Notes on a Minibinder for a VRR-NUC Domain-Containing Protein

Target, VRR-NUC domain-containing protein: MEKKNIAIKINQFNQRYAKTPEGRVQKYCMEQLKKHGCLVRKISYEGRRGCPDLLVLVPAREISIDGYYVDRILEAETLFLEIKKDEQTKPDPHQQREHERMRAVGADVRTIGSKAQVDELVKELFPCEK
Starting binder, the first parent: DPPKTVTITIEDDDGEGFIDPEVLWLILLALVIPFVAMGLSPKQIDKIIDAMKEAKEEVKKEVEKGEIVDEVTVEVNLN

Computed backbone of the complex, before any changes:
């Protein structure tokens, strides 16, 4: 049995990042997606270089246009989101390269830089709100 | 090129976050895609799976104590 380093943090809250412009976009994004039933977690792998900020697991869901019939079923989805402070801030070259590698093996990787873009994403994923 | 060590950090830091032990398994399955993109071998992925199973048990113990788990970090030697 190999020795592994496992660390667990309890009741910790990073207030400093939450007050930055990027942190505000991220918080709004996580809140809105969780509100609609998504599992949303901040992730980091391989030392954070190019790793997207959020992993989102979107549940399978039924949508109805007029409230009487199910018009289609949207399958469960996995999204990786890069959060930026504004819509004009683009992923840096390391992030772009990592995101392209992920897309090449089928990942859905997107960049979100505003609450408006979060709202648009939510409308795309959940086009018929109840 | 694949790294010699992989660190995986999973956070739910919006104040009411709670990492259910079973959620770690779903997250691991989703992370297989980027792990394949990094060029990890099945043997290396197995080491990560083993480490995540241990992390799941540690999270389970904390949850049973009534703790709210905000972050799990797992460091795995791939050599």
């Amino acid at each position: 049995m190999e020795k592994k380093n496992i660390a667990i943090k309890i009741n910790q809250f990073n207030q400093r990042y939450a007050k930055t412009p990027e942190g505000r976009v991220q918080k709004y994004c996580m809140e809105q997606l969780k509100k609609h039933g998504c599992l949303v977690r901040k992730i980091s792998y391989e030392g954070r270089r190019g790793c997207p900020d959020l992993l989102v697991l979107v549940p399978a869901r039924e949508i109805s246009i007029d409230g009487y019939y199910v018009d289609r079923i949207l399958e469960a989805e996995t999204l990786f989101l890069e959060i930026k402070k504004d819509e004009q801030t683009k992923p840096d070259p390391h992030q772009q390269r990592e995101h392209e590698r992920m897309r090449a093996v089928g990942a859905d990787v997107r960049t979100i830089g505003s609450k408006a873009q979060v709202d648009e994403l939510v409308k795309e994923l959940f086009p018929c709100e109840k | 090129d694949p790294p010699k060590t992989v660190t995986i950090t999973i956070e739910d830091d919006d104040g009411e976050g709670f990492i259910d032990p079973e959620v770690l398994w779903l997250i691991l399955l989703a992370l297989v895609i980027p792990f394949v993109a990094m060029g990890l071998s099945p043997k290396q992925i197995d080491k990560i799976i083993d480490a995540m199973k241990e992390a799941k048990e540690e999270v389970k113990k904390e949850v049973e104590k009534g703790e709210i788990v905000d972050e799990v970090t797992v460091e795995v030697n791939l050599n």

The structures and binding effects described here all come from computer predictions; none has been measured in the laboratory.

1. The first mutant carries two mutations in the binder, Ile8 to Phe on strand 1 and Leu31 to Val on helix 1. In the parent, Ile8 makes slight contact with the target's Ser44, and Leu31 lightly meets the target's Ile43, Tyr45 and Phe80. If the binder undergoes this pair of changes, its complex with the target is predicted to form far less readily, so the parent stays. The model gives no trustworthy placement, and so no new contacts to read. One side chain grows and the other shrinks, and either misfit could be to blame.

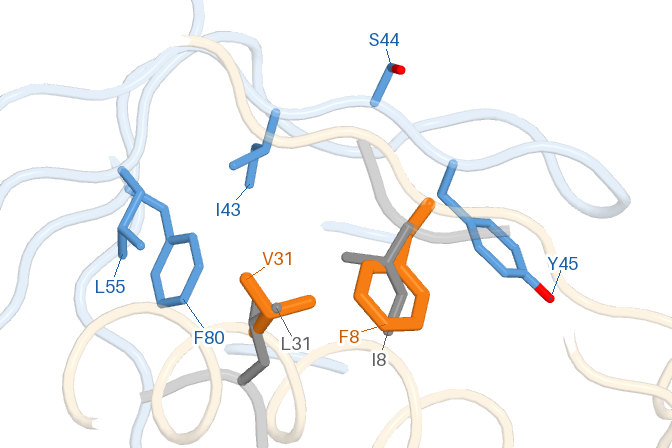
Close-up of binder mutations Leu31 to Val and Ile8 to Phe, old side chains gray and new ones orange, with target residues Ile43, Ser44, Tyr45, Leu55 and Phe80 in blue. Dashes in these pictures mark polar contacts in a single prediction; the text counts only contacts that most of the models share.

2. This mutant combines Val23 to Asp and Ile33 to Arg, both on the binder's helix 1. Val23 rests against the target's Leu39, and Ile33 against the target's Ala107. Due to the two mutations, the interaction is predicted to be reinforced, and both pass into the new parent. Asp23 keeps Leu39 and adds a salt bridge with the target's Arg41. Arg33 touches Val105, Gly106 and Ala107, and its side chain hydrogen-bonds to the backbone of Val105. The new polar contacts probably help, but the pair cannot be separated.

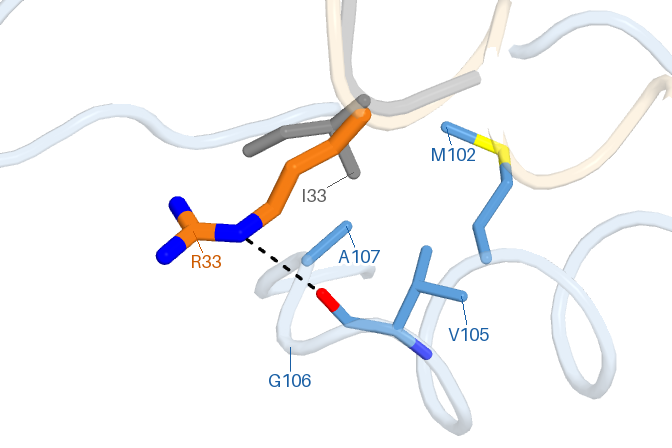
Close-up of binder mutation Ile33 to Arg, with target residues Met102, Val105, Gly106 and Ala107.

3. Here Val6, on the binder's strand 1, becomes Phe. Val6 only grazes the target's Glu46. After Val6 to Phe, the binder is expected to hold on to the target about as tightly as the parent does, and the mutation is not kept. Phe6 lies against the target's Tyr45 and Glu46, and the binder's Phe35 also gains contact with Tyr45, while the binder's Pro3 loses the target's Gly47. The larger aromatic ring finds more surface, but gains and losses may roughly cancel.

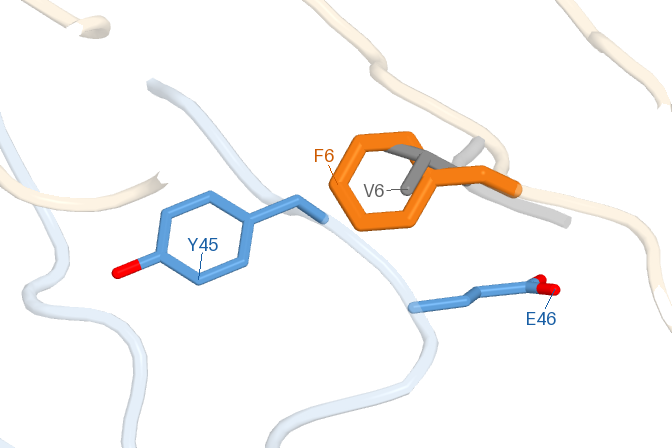
Close-up of binder mutation Val6 to Phe, with target residues Tyr45 and Glu46.

4. The mutation is Glu71 to Ser, on the binder's strand 2. Glu71 pairs backbone to backbone with the target's Lys9, and its side chain touches that lysine and forms a salt bridge with it. If the binder undergoes Glu71 to Ser, its complex with the target is predicted to form more readily, and Ser71 joins the parent. Ser71 keeps the backbone pairing and some contact with Lys9 but has no charge to offer. The contacts do not explain the gain, since a favorable charge pair is lost.

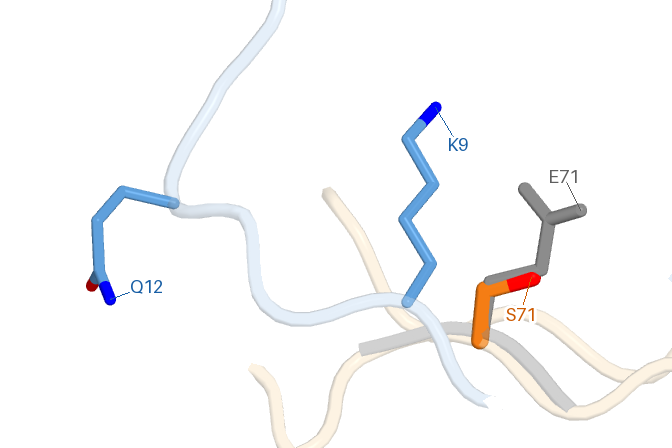
Close-up of binder mutation Glu71 to Ser, with target residues Lys9 and Gln12.

5. Two mutations arrive together: Ile10 to Glu on the binder's strand 1 and Leu31 to Phe on its helix 1. Ile10 lies against the target's Arg41; Leu31 lightly touches the target's Ile43 and Phe80. Due to this pair, the interaction is predicted to be badly undermined, and the parent stands. Again the model yields no reliable placement to inspect. Glu10 puts a charge where a greasy side chain sat, and Phe31 is bulkier than leucine; either may be at fault.

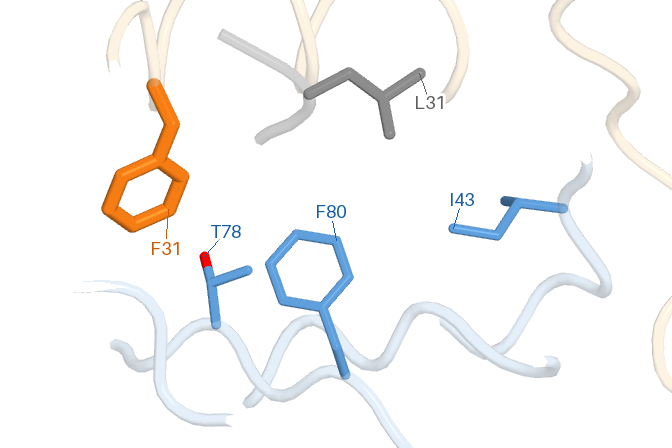
Close-up of binder mutation Leu31 to Phe, with the mutant laid onto the parent's pose and target residues Ile43, Thr78 and Phe80 shown.

6. The mutations are Leu31 to Trp on the binder's helix 1 and Glu58 to Gln on its helix 2. Leu31 has its light contacts with the target's Ile43 and Phe80, and Glu58 brushes the target's Ile6 and Ile8. After these changes, the binder is predicted to hold on to the target far more loosely than the parent does, so neither is kept. Trp31 meets Ile43 and Cys51, and Gln58 meets Ile6, but Pro3 loses Gly47 and Arg33 loses its hydrogen bond to the backbone of Val105. The bulk of tryptophan may disturb the fit, though Gln58 is not cleared.

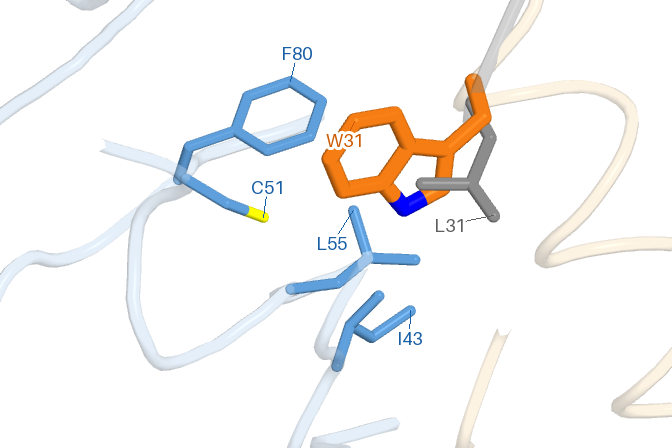
Close-up of binder mutation Leu31 to Trp, with target residues Ile43, Cys51, Leu55 and Phe80.

7. Thr7, on the binder's strand 1, becomes Ile. Thr7 forms a backbone-to-backbone hydrogen bond with the target's Glu46. If the binder undergoes Thr7 to Ile, its complex with the target is predicted to form about as readily, and the parent is unchanged. Ile7 keeps the same hydrogen bond, and the binder's Glu75 gains contact with the target's Asn5. A bond made by the backbone probably depends little on which of these side chains is present.

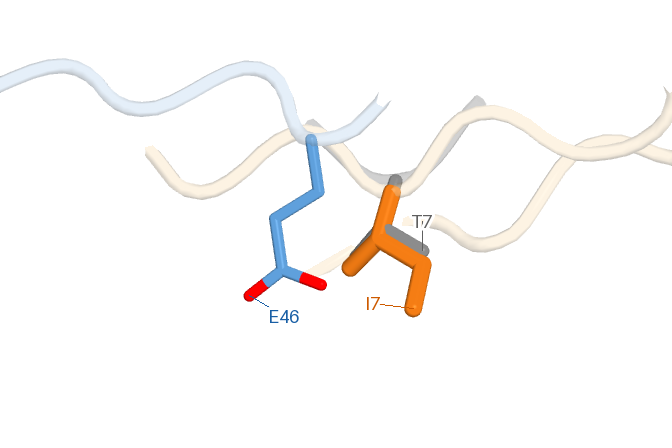
Close-up of binder mutation Thr7 to Ile, with target residue Glu46.

8. The mutation is Asp20 to Asn, in a loop of the binder. Asp20 has no steady contact with the target. Due to Asp20 to Asn, the interaction is predicted to be essentially undisturbed, and the mutation is not carried forward. Asn20 has no steady contact either. The swap removes a charge, but probably too far from the target to matter.

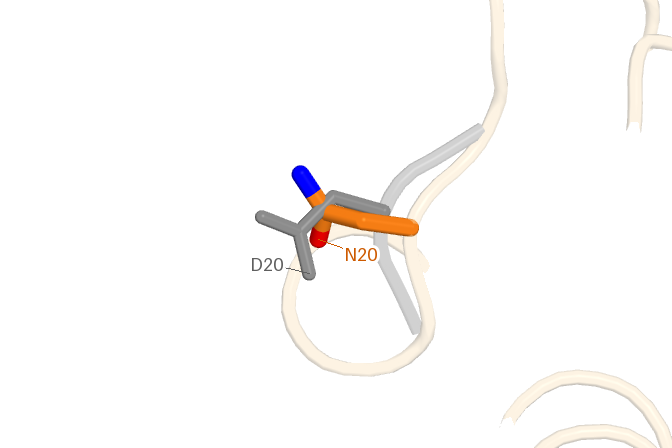
Close-up of binder mutation Asp20 to Asn, with no target residue near enough to be drawn.

9. Ile10 to Glu returns, now with Asn79 to Met at the binder's last residue. Ile10 lies against the target's Arg41, and Asn79 lightly touches the target's Met1. After these mutations, the binder is predicted to hold on to the target more loosely than the parent does, and the parent stays. Glu10 only grazes the target's Lys42, and Met79 has no steady contact. Three other binder residues gain contacts: Asp14 with Lys27, Ile27 with Leu57 and Leu31 with Leu55. Losing the greasy contact at position 10 is a likely cause, though Met79 shares the blame.

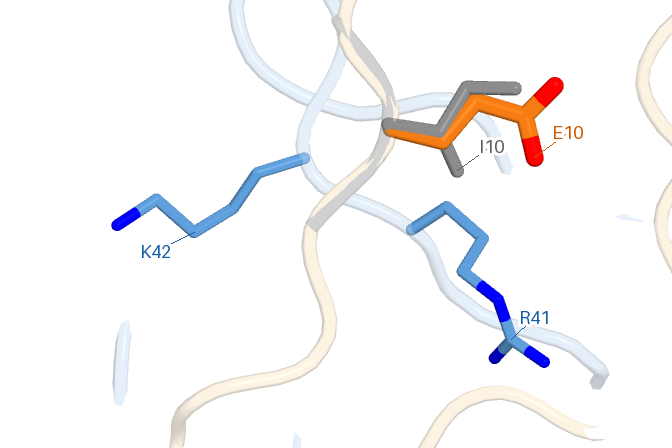
Close-up of binder mutation Ile10 to Glu, with target residues Arg41 and Lys42.

10. This mutant joins Asp1 to Leu, at the start of the binder, with Asp12 to Met in a loop. Asp1 lightly touches the target's Arg48, while Asp12 forms salt bridges with the target's Lys34 and Arg41. If the binder undergoes both mutations, its complex with the target is predicted to form far less readily, and neither is kept. No dependable placement emerges. Methionine cannot replace the charge pairing of Asp12, which probably matters most, but the two mutations are not tested apart.

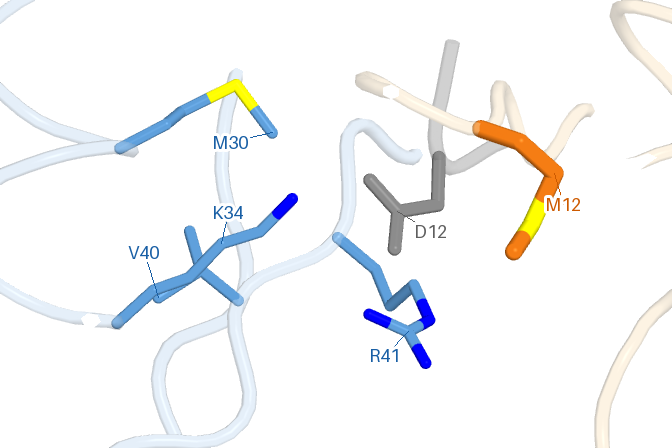
Close-up of binder mutation Asp12 to Met, with target residues Met30, Lys34, Val40 and Arg41.

11. The mutations are Glu67 to Lys, in a binder loop, and Thr73 to Val, on strand 2. Glu67 touches the target's Ile10, and Thr73 pairs backbone to backbone with the target's Ala7. Due to these changes, the interaction is predicted to be largely undisturbed, and the parent remains. Lys67 has no steady contact, Val73 trades the hydrogen bond for contact with the target's Lys9, and the binder's Glu11 loses side-chain contact with Lys42. The contacts alone would suggest a loss, so they do not explain the even result.

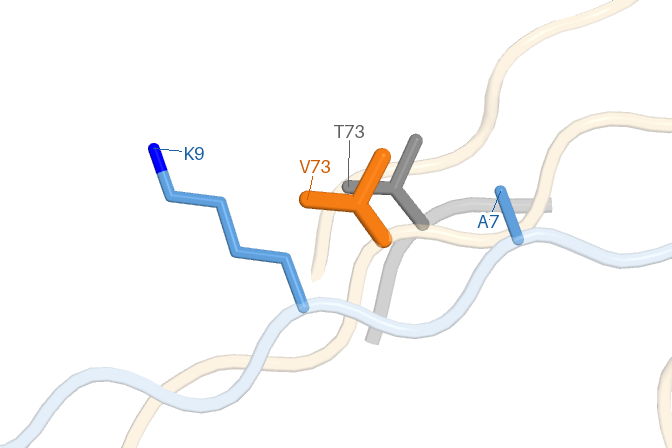
Close-up of binder mutation Thr73 to Val, with target residues Ala7 and Lys9.

12. Val59, on the binder's helix 2, becomes Pro. Val59 lies against the target's Ile8. After Val59 to Pro, the binder is predicted to hold on to the target more loosely than the parent does, and the mutation is dropped. The whole pose shifts: Pro59 has no steady contact, Glu11 loses its salt bridge with Lys42, Glu67 loses Ile10 and Thr73 loses its pairing with Ala7, while Asp13 gains a salt bridge with Lys34. Proline fits poorly within a helix, which probably disturbs more than this one contact.

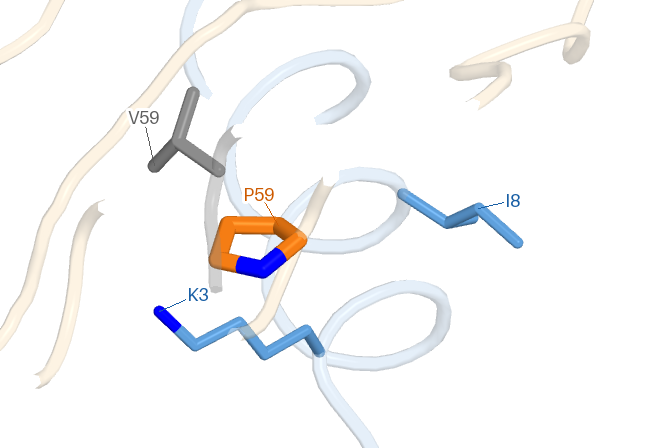
Close-up of binder mutation Val59 to Pro, with target residues Lys3 and Ile8.

13. The mutation is Ile27 to Met, on the binder's helix 1. Ile27 touches the target's Leu39, Arg41 and Leu55. If the binder undergoes Ile27 to Met, its complex with the target is predicted to form less readily, and the parent stays. Yet Met27 keeps all three contacts and adds Leu57. Nearby, Leu26 gains Leu39, Leu31 gains Leu55, and Arg33 gains a hydrogen bond to the backbone of Gly106. The contacts do not explain the loss; methionine's greater flexibility is one possible cost.

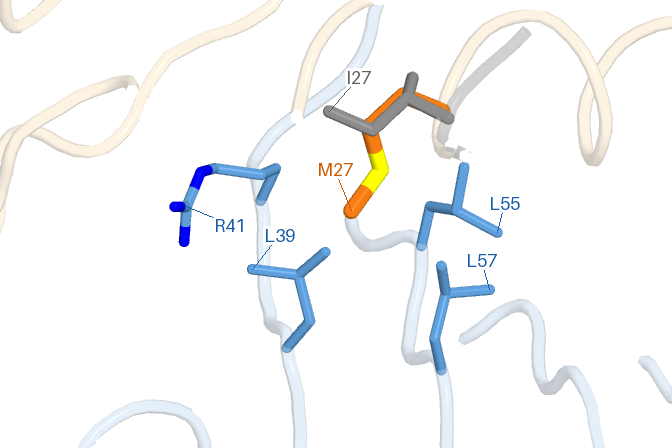
Close-up of binder mutation Ile27 to Met, with target residues Leu39, Arg41, Leu55 and Leu57.

14. Glu11, on the binder's strand 1, becomes Thr. Glu11 pairs backbone to backbone with the target's Lys42 and adds side-chain contact and a salt bridge. Due to Glu11 to Thr, the interaction is predicted to be more or less undisturbed, and the mutation is not adopted. Thr11 keeps the backbone pairing and the contact but not the salt bridge. That charge pair seems to add little here.

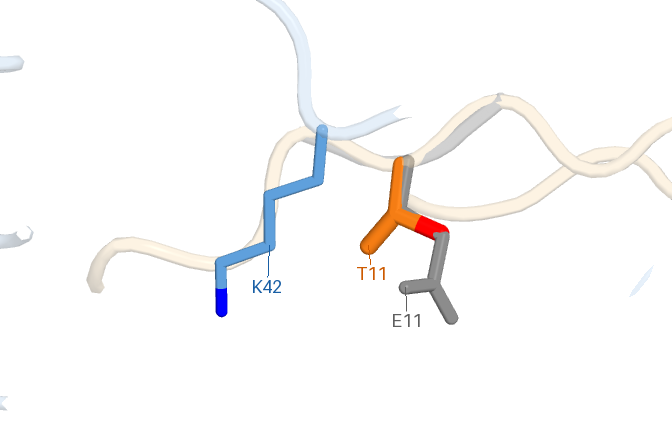
Close-up of binder mutation Glu11 to Thr, with target residue Lys42.

15. Ile68, in a binder loop, becomes Lys. Ile68 lightly touches the target's Lys9, Ile10 and Asn11. After Ile68 to Lys, the binder is expected to hold on to the target about as tightly as the parent does, which stays as it is. Lys68 pairs backbone to backbone with Asn11. The greasy side chain had little contact to lose, which may be why its replacement costs little.

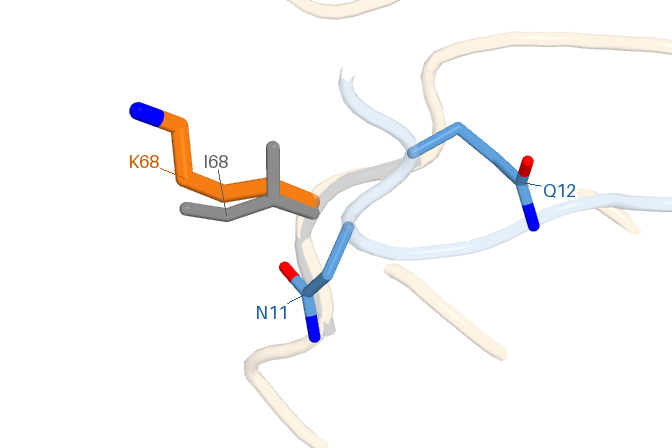
Close-up of binder mutation Ile68 to Lys, with target residues Asn11 and Gln12.

16. Two acids are lengthened, Asp12 to Glu in a binder loop and Asp23 to Glu on helix 1. Asp12 forms salt bridges with the target's Lys34 and Arg41; Asp23 touches Leu39 and forms a salt bridge with Arg41. If the binder undergoes both mutations, its complex with the target is predicted to form about as readily, and the parent does not change. Both glutamates reproduce the contacts of the residues they replace. Keeping the negative charge probably matters more than the exact length.

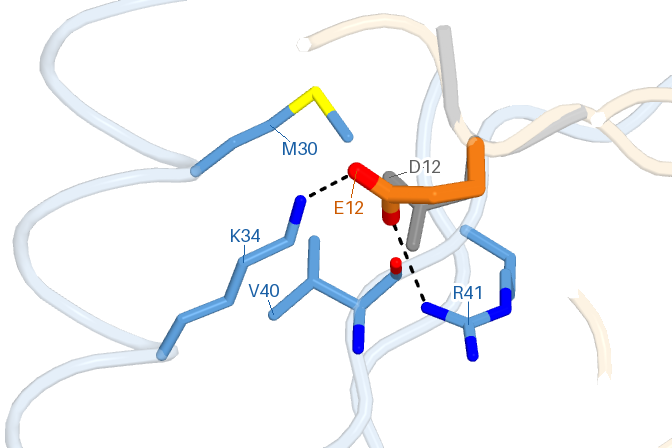
Close-up of binder mutation Asp12 to Glu, with target residues Met30, Lys34, Val40 and Arg41.

17. The mutations are Glu11 to Asp on the binder's strand 1 and Lys47 to Arg on its helix 2. Glu11 has its backbone pairing, side-chain contact and salt bridge with the target's Lys42; Lys47 has no steady contact. Due to this pair, the interaction is predicted to be undermined, and neither mutation is kept. Asp11 retains only the backbone pairing, while Arg47 touches the target's Glu2. Losing the salt bridge is a weak explanation, since Thr11 lost it without harm. Aspartate is, however, less at home in a strand than threonine or glutamate, which may contribute.

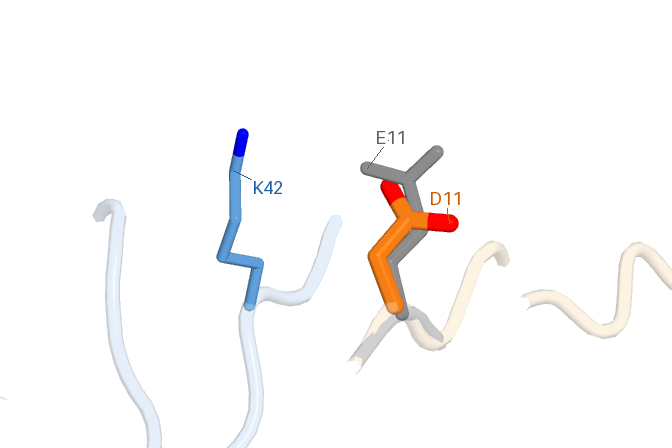
Close-up of binder mutation Glu11 to Asp, with target residue Lys42.

18. This mutant pairs Arg33 to Lys on the binder's helix 1 with Asp70 to Lys in a loop. Arg33 touches the target's Val105, Gly106 and Ala107 and hydrogen-bonds to the backbone of Val105. Asp70 pairs with the backbone of Lys9, and its side chain contacts Asn11 and hydrogen-bonds to its backbone. After these mutations, the binder is predicted to hold on to the target more tightly than the parent does, and both are carried forward. Lys33 touches Val105 and Gly106 and hydrogen-bonds to the backbone of Gly106; Lys70 touches Ile10; Glu11 loses its salt bridge with Lys42. The contacts do not account for the gain, and the two mutations cannot be ranked.

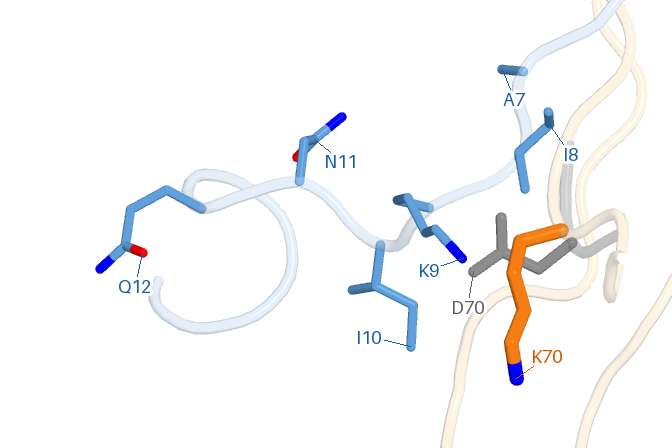
Close-up of binder mutation Asp70 to Lys, with target residues Ala7, Ile8, Lys9, Ile10, Asn11 and Gln12.

The best design is therefore this last mutant, which carries Asp23, Lys33, Lys70 and Ser71 and is predicted to bind far better than the starting binder.

Final binder: DPPKTVTITIEDDDGEGFIDPEDLWLILLALVKPFVAMGLSPKQIDKIIDAMKEAKEEVKKEVEKGEIVKSVTVEVNLN

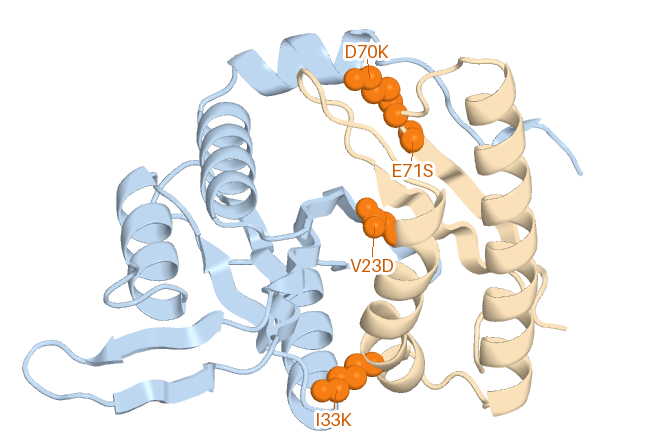
The whole final complex, target pale blue and binder pale orange, with the side chains that differ from the starting binder as orange spheres.

What does this target want from a binder? The predictions favor a strand that pairs, through the backbone of binder residues 7, 9 and 11, with the target's Glu46, Ser44 and Lys42. Side chains there have some freedom: Ile is tolerated at 7 and Thr at 11, while Asp at 11 does worse in company with Arg47. Positions 12 and 23 suit an acid, Asp or Glu, facing the target's basic Lys34 and Arg41; Met at 12 fails, though alongside Leu1. Position 10 favors a greasy residue, since Glu does badly in both pairs that include it. On helix 1, Ile is preferred to Met at 27, and Leu at 31 outdoes Val, Phe and Trp, each tried only with a partner. Position 33 suits a basic side chain that reaches the backbone near Val105 and Gly106. Ala30 and Pro34, never varied, fill greasy surface around Leu55, Phe80 and Met102. Near the target's Lys9, Ser at 71 is favored over Glu, and Lys at 70 comes with a gain shared with Lys33, for reasons the contacts leave open. The things to avoid are proline at 59 within helix 2, a charge at position 10, the loss of the acid at 12, and a change of size at 31.